Mutating a minibinder against pyridoxal phosphate homeostasis protein

The target is pyridoxal phosphate homeostasis protein from Gammaproteobacteria: MRITKNLQDLKQRISVACNEAGRNEHDVSVLAVSKRHSTDSIHEAAAAGLHSMGENYLQEALEKIPLFGPEIQWHFIGRIQSNKTRTIAENFQWVQTISTARIAERLSRQRPQGMDNLNVCIQVDTDNSGLHGGIRPAEAESLCEIIAGLPKLQLRGLMTIPPPSASREQQRQPFRHLRELYDQLVSHGYALDTLSMGMTDDLEAAIIEGSTMVRIGTALFGPRPL

The starting binder is: MDAEDEQIINRLERILRLLETVKDDEDIELLMARFERLLRQFRRRNRRRGRNRRIRDAIRRYRRLRRRYAGRGGNFDFDEFRRRHR

Every structure here, and every gain, loss or tie in binding, is a computed estimate rather than a measurement.

The first trial mutates the binder's aspartate 24, a loop residue with no steady target contact, to asparagine. Does the binder attach better than before? Yes, it is predicted to, and Asn24 is kept. It makes no steady contact either, and the binder's His85 stops resting against the target's Glu105, so the contacts do not explain the gain.

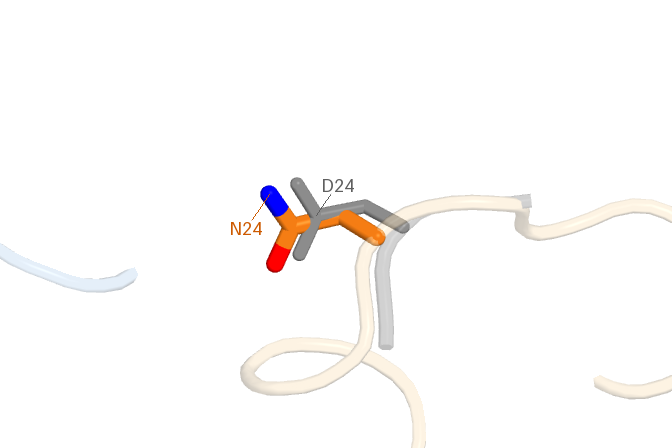
Aspartate 24 to asparagine, with no target residue close enough to draw; close-ups show old side chains in gray, new ones in orange and target residues in blue. Here and below, any dashes link polar atoms that lie close in one sampled model; the text counts only contacts that most of the models share.

Leucine 18, on the binder's first helix, lies against the target's Glu141, Ser142 and Glu145. How does mutating it to glutamine affect the favourability of binding? Relative to the best design so far, it is predicted to fall sharply. No reliable bound structure emerges. Leucine probably covers this stretch of target helix with a nonpolar surface that a polar side chain cannot replace.

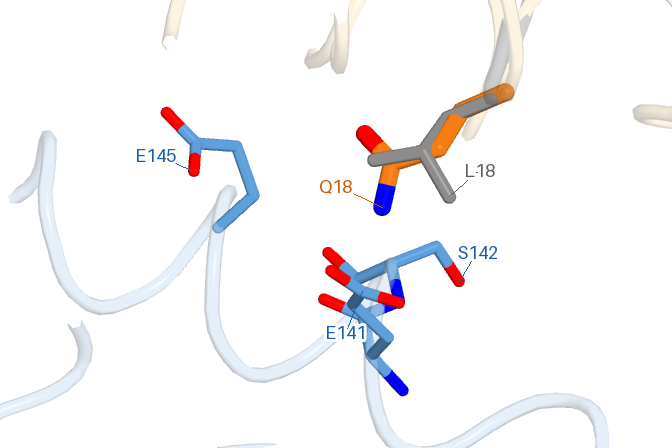
Leucine 18 to glutamine, overlaid on the earlier pose, with the target's Glu141, Ser142 and Glu145.

On the same binder helix, Arg11 leans on the target's Glu145 and forms a salt bridge with it. If you tried arginine 11 to leucine, what would you anticipate? The prediction is a steep decline. The binder finds no convincing placement, plausibly because leucine has no positive charge to offer the glutamate.

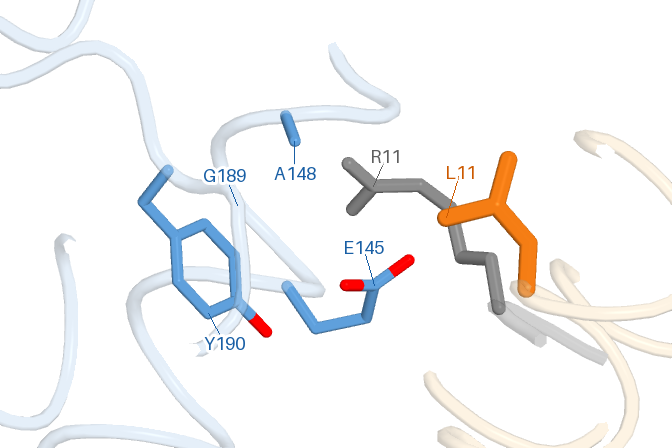
Arginine 11 to leucine, with the target's Glu145, Ala148, Gly189 and Tyr190.

One turn along, the binder's Ile15 also presses against the target's Glu145. Before we order isoleucine 15 to asparagine, does it hurt binding? Yes, predicted binding suffers badly, and the docking becomes uncertain. A glutamate has a nonpolar stem beneath its charged tip, which isoleucine likely covers better than a small polar amide can.

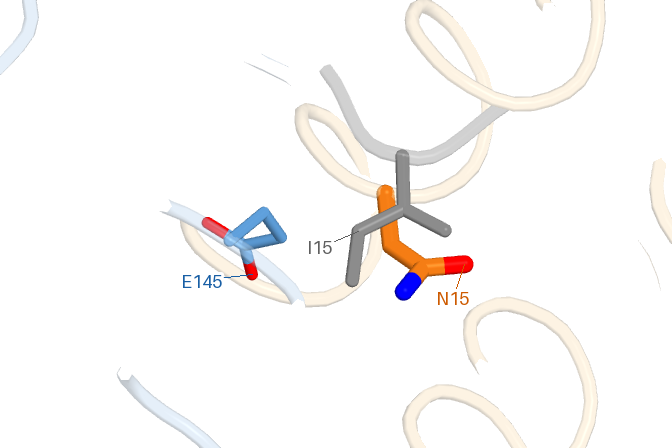
Isoleucine 15 to asparagine, with the target's Glu145.

Leucine 30, on the binder's second helix, touches the target's Ile146. If we can afford only improvements, does leucine 30 to methionine qualify? It does: predicted binding goes up, and Met30 joins the best design so far. It keeps Ile146 and reaches Ala101 and Glu105 on another target helix, though the binder's Arg14 loses its hydrogen bond to the backbone of the target's His188. A longer, flexible side chain seems well suited to spanning these helices.

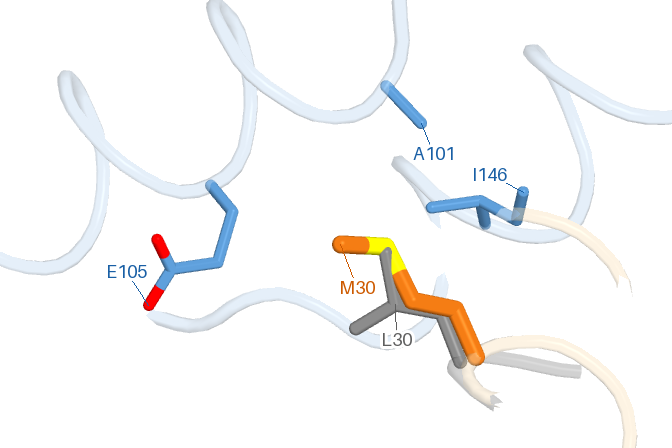
Leucine 30 to methionine, with the target's Ala101, Glu105 and Ile146.

Next door, the binder's Leu31 sits against the target's Glu145 and Ile146. Should leucine 31 to asparagine be considered a downgrade? Yes, a large one in the prediction. There is no trustworthy complex to inspect, but asparagine presumably makes a poor partner for the nonpolar Ile146, and it also favors helices less than leucine does.

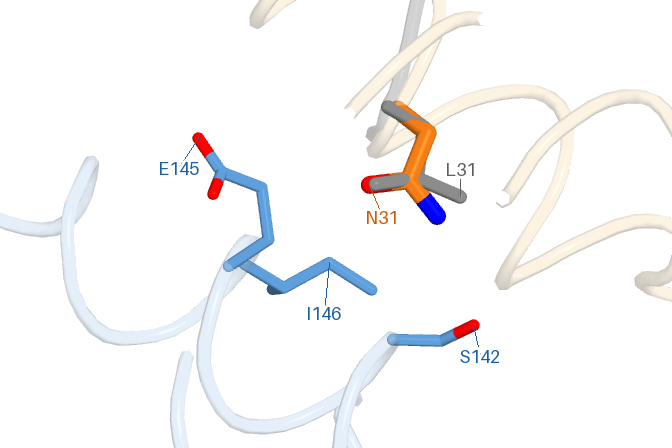
Leucine 31 to asparagine, overlaid on the earlier pose, with the target's Ser142, Glu145 and Ile146.

The next trial combines arginine 11 to glutamine, arginine 14 to tyrosine and glutamate 26 to aspartate. These binder residues form salt bridges with the target's Glu145, Glu141 and Arg102, respectively, and Arg14 also touches and hydrogen bonds to His188. Does this variant attach better? No, it is predicted to attach far less well, with no dependable binding position. Disrupted charge pairing is a likely cause, but this trial cannot divide the blame among the mutations.

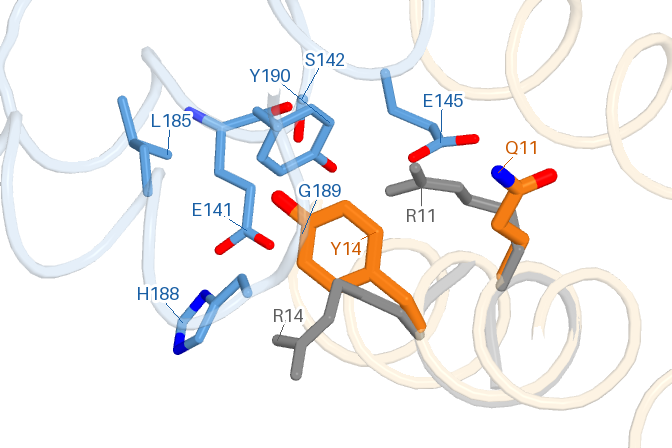
Arginine 11 to glutamine and arginine 14 to tyrosine, overlaid on the earlier pose, with target residues including Glu141, Glu145 and His188.

Now take glutamate 26 to aspartate alone, at the second-helix position that pairs with the target's Arg102. What happens to the favourability of binding? The computed value drops steeply. Asp26 only grazes Arg102. Elsewhere, the binder's Arg34 leaves the target's Ala148, while Arg14 trades packing against His188 for a hydrogen bond to its backbone and contact with Tyr190. Aspartate keeps the charge but is one carbon shorter, so reach appears to matter.

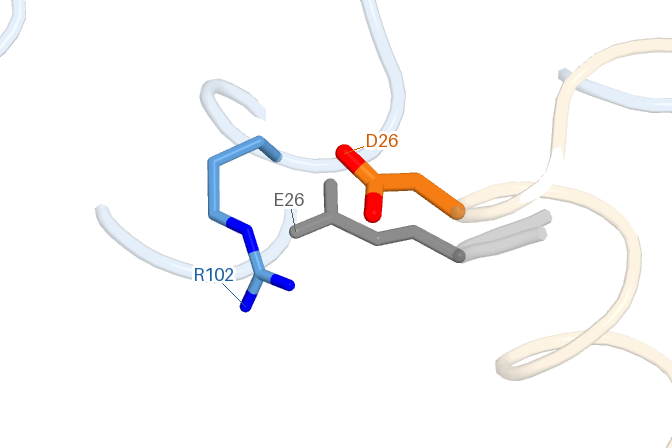
Glutamate 26 to aspartate, with the target's Arg102.

Farther along the binder's second helix, Leu38 just brushes the target's Glu145. What would you expect from leucine 38 to phenylalanine? A large decline is predicted. Phe38 is no more engaged with Glu145, while the binder's Glu26 loses its salt bridge to Arg102 and Met30 loses touch with Ala101. The bulky ring may shift how the helix sits, with consequences several turns away.

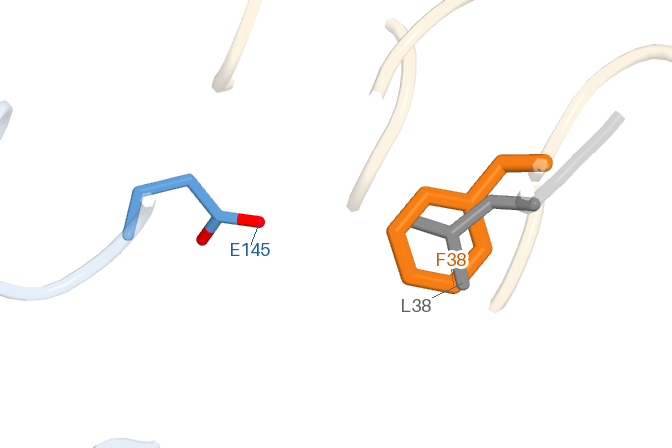
Leucine 38 to phenylalanine, with the target's Glu145.

Suppose we order glutamate 26 to tryptophan, again changing the binder's partner for the target's Arg102. Does that hurt? Yes, modelled binding suffers greatly, and no clear binding arrangement is found. An aromatic ring can stack against arginine, but here it apparently cannot stand in for a well-placed carboxylate.

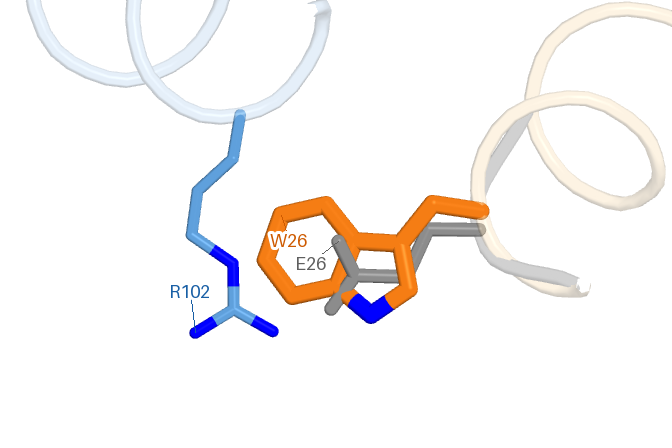
Glutamate 26 to tryptophan, overlaid on the earlier pose, with the target's Arg102.

The binder's Met30 touches the target's Ala101, Glu105 and Ile146. Does methionine 30 to tyrosine earn a place in a budget reserved for improvements? It does not, as predicted binding goes down. Tyr30 touches the same residues, and the binder's Arg14 even gains contact with the target's Tyr190 and the His188 backbone. The contacts leave the decline unexplained, though a rigid ring may fit less comfortably than methionine.

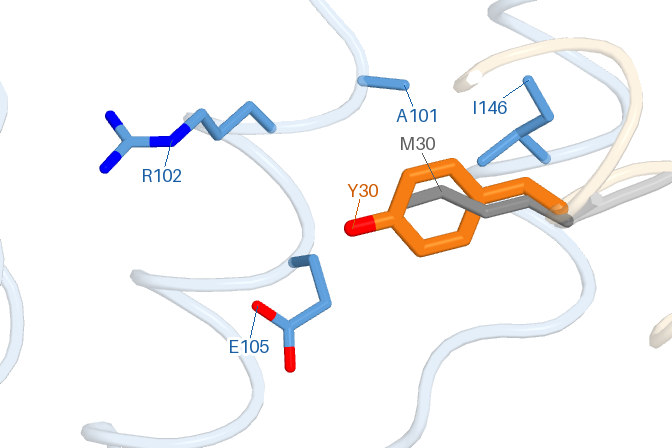
Methionine 30 to tyrosine, with the target's Ala101, Arg102, Glu105 and Ile146.

Return to the binder's Leu18, lying across the target's Glu141, Ser142 and Glu145. Is leucine 18 to lysine a downgrade? Yes, the prediction makes it a severe one, with no settled position on the target. The nearby glutamates might seem to invite a positive charge, but lysine and glutamine together suggest that this spot needs nonpolar packing.

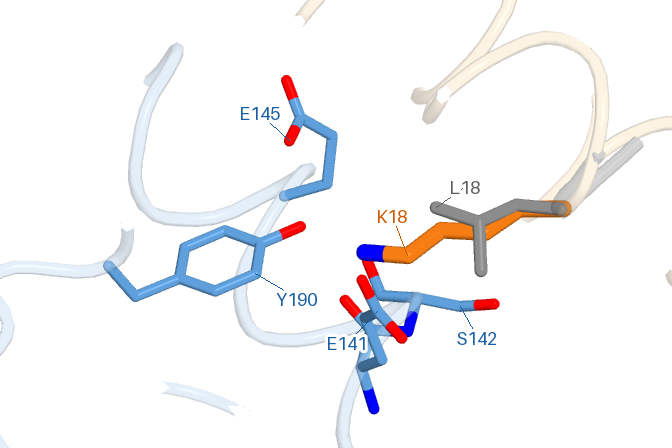
Leucine 18 to lysine, overlaid on the earlier pose, with the target's Glu141, Ser142, Glu145 and Tyr190.

The binder's Glu26 still pairs with the target's Arg102. After glutamate 26 to methionine, does the binder attach better? No, attachment is predicted to be much weaker, and the complex cannot be modelled with confidence. Methionine offers similar length without charge, and aspartate offers charge without length, so the position probably needs both.

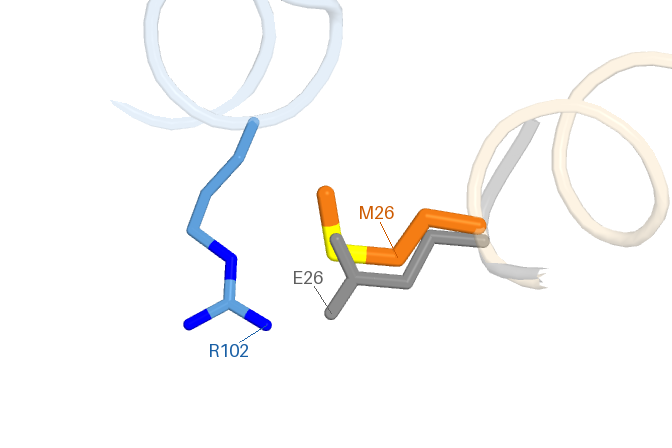
Glutamate 26 to methionine, overlaid on the earlier pose, with the target's Arg102.

Beside it, the binder's Asp27 rests on the target's Ile146. How does aspartate 27 to isoleucine affect the favourability of binding? It is predicted to rise, and Ile27 is carried forward. The Ile146 contact remains. The binder's Arg14 stops packing against the target's His188 but hydrogen bonds to its backbone, touches Tyr190 and adds a salt bridge to Glu145. The gain plausibly comes from giving Ile146 a nonpolar partner while removing a negative charge near an acidic surface.

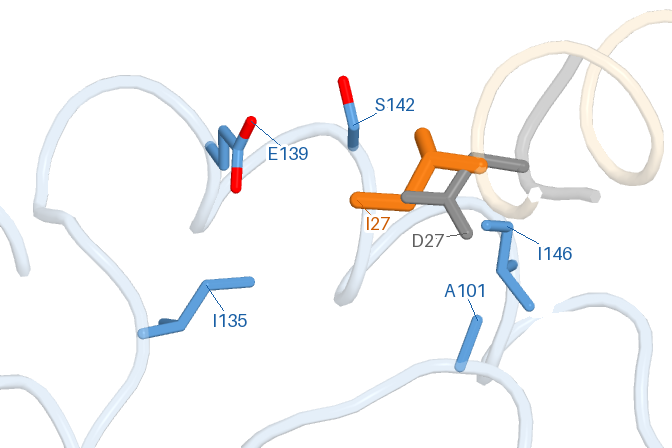
Aspartate 27 to isoleucine, with the target's Ala101, Ile135, Glu139, Ser142 and Ile146.

Consider asparagine 10 to threonine, valine 22 to serine and alanine 33 to isoleucine together. The binder's Asn10 and Ala33, on its first and second helices, have no steady target contact, and Val22, in the loop between, skims the target's Ser142. What outcome would you anticipate? An improvement is predicted, and all three are kept. Thr10 and Ile33 still make no steady contact, but Ser22 and the backbone of the binder's Lys23 now hydrogen bond to the target's Glu139. The binder's Glu26 also gains a hydrogen bond to the backbone of the target's Ala101. The serine hydroxyl may help anchor the loop, although no mutation can be credited separately.

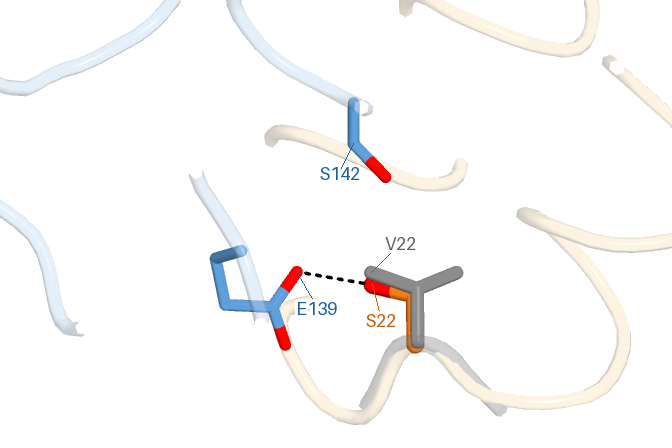
Valine 22 to serine, with the target's Glu139 and Ser142.

Another trial combines arginine 17 to aspartate, glutamate 26 to phenylalanine and methionine 30 to isoleucine. On the binder's first helix, Arg17 forms a salt bridge with the target's Glu141. Glu26 now nestles against the target's Ala101 and Arg102 and hydrogen bonds to their backbone, while Met30 touches Ala101, Glu105 and Ile146. Would ordering this set hurt binding? Yes, predicted binding suffers heavily, and no credible complex results. Asp17 could repel Glu141, Phe26 cannot make glutamate's hydrogen bonds, and Ile30 has less reach, but their separate effects are unknown.

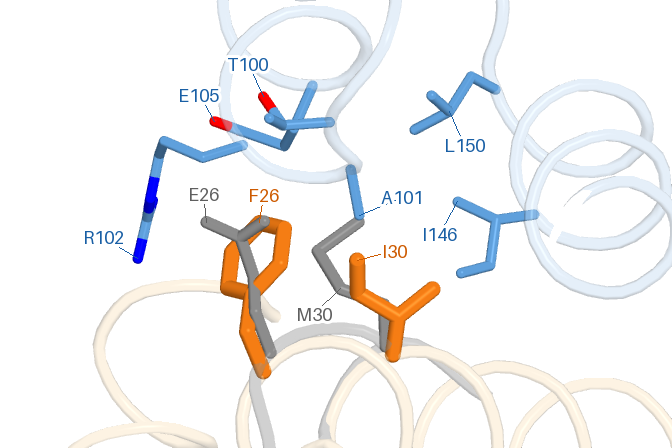
Glutamate 26 to phenylalanine and methionine 30 to isoleucine, overlaid on the earlier pose, with target residues including Ala101, Arg102, Glu105 and Ile146.

The best design overall carries Thr10, Ser22, Asn24, Ile27, Met30 and Ile33. It is predicted to bind far better than the starting binder, with a confidently modelled interface. Its sequence is: MDAEDEQIITRLERILRLLETSKNDEIIEMLMIRFERLLRQFRRRNRRRGRNRRIRDAIRRYRRLRRRYAGRGGNFDFDEFRRRHR

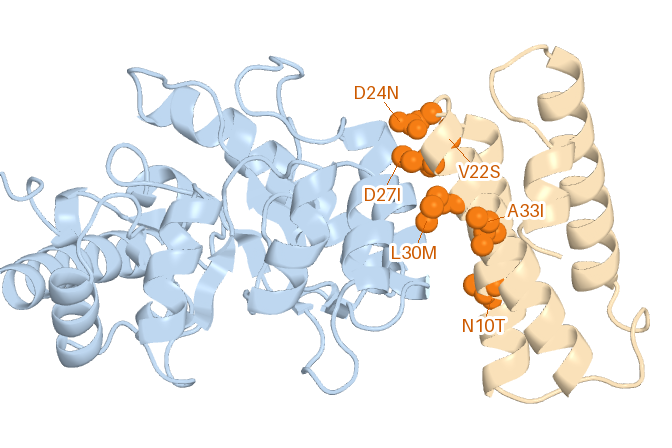
The final complex, with the target in pale blue, the binder in pale orange and side chains that differ from the start as orange spheres.

What, then, does this target want? The predictions favor nonpolar packing along the target helix bearing Glu141, Ser142, Glu145 and Ile146, supplied by the binder's Ile15, Leu18, Ile27 and Leu31. Around that patch they favor arginines at binder positions 11, 14, 17 and 34, paired with the target's Glu141 and Glu145, though only Arg11 is tested alone.

Toward the target's Ala101, Arg102 and Glu105, they favor a full-length glutamate at binder position 26 and a flexible methionine at 30. A small hydrogen bond donor at 22 appears to suit the target's Glu139, with the caveat that it arrives alongside other mutations.

The changes to avoid, by these predictions, are polar or charged side chains at binder positions 15, 18 and 31, loss of the charge at 11, a shorter or uncharged residue at 26, and aromatic bulk at 30 or 38.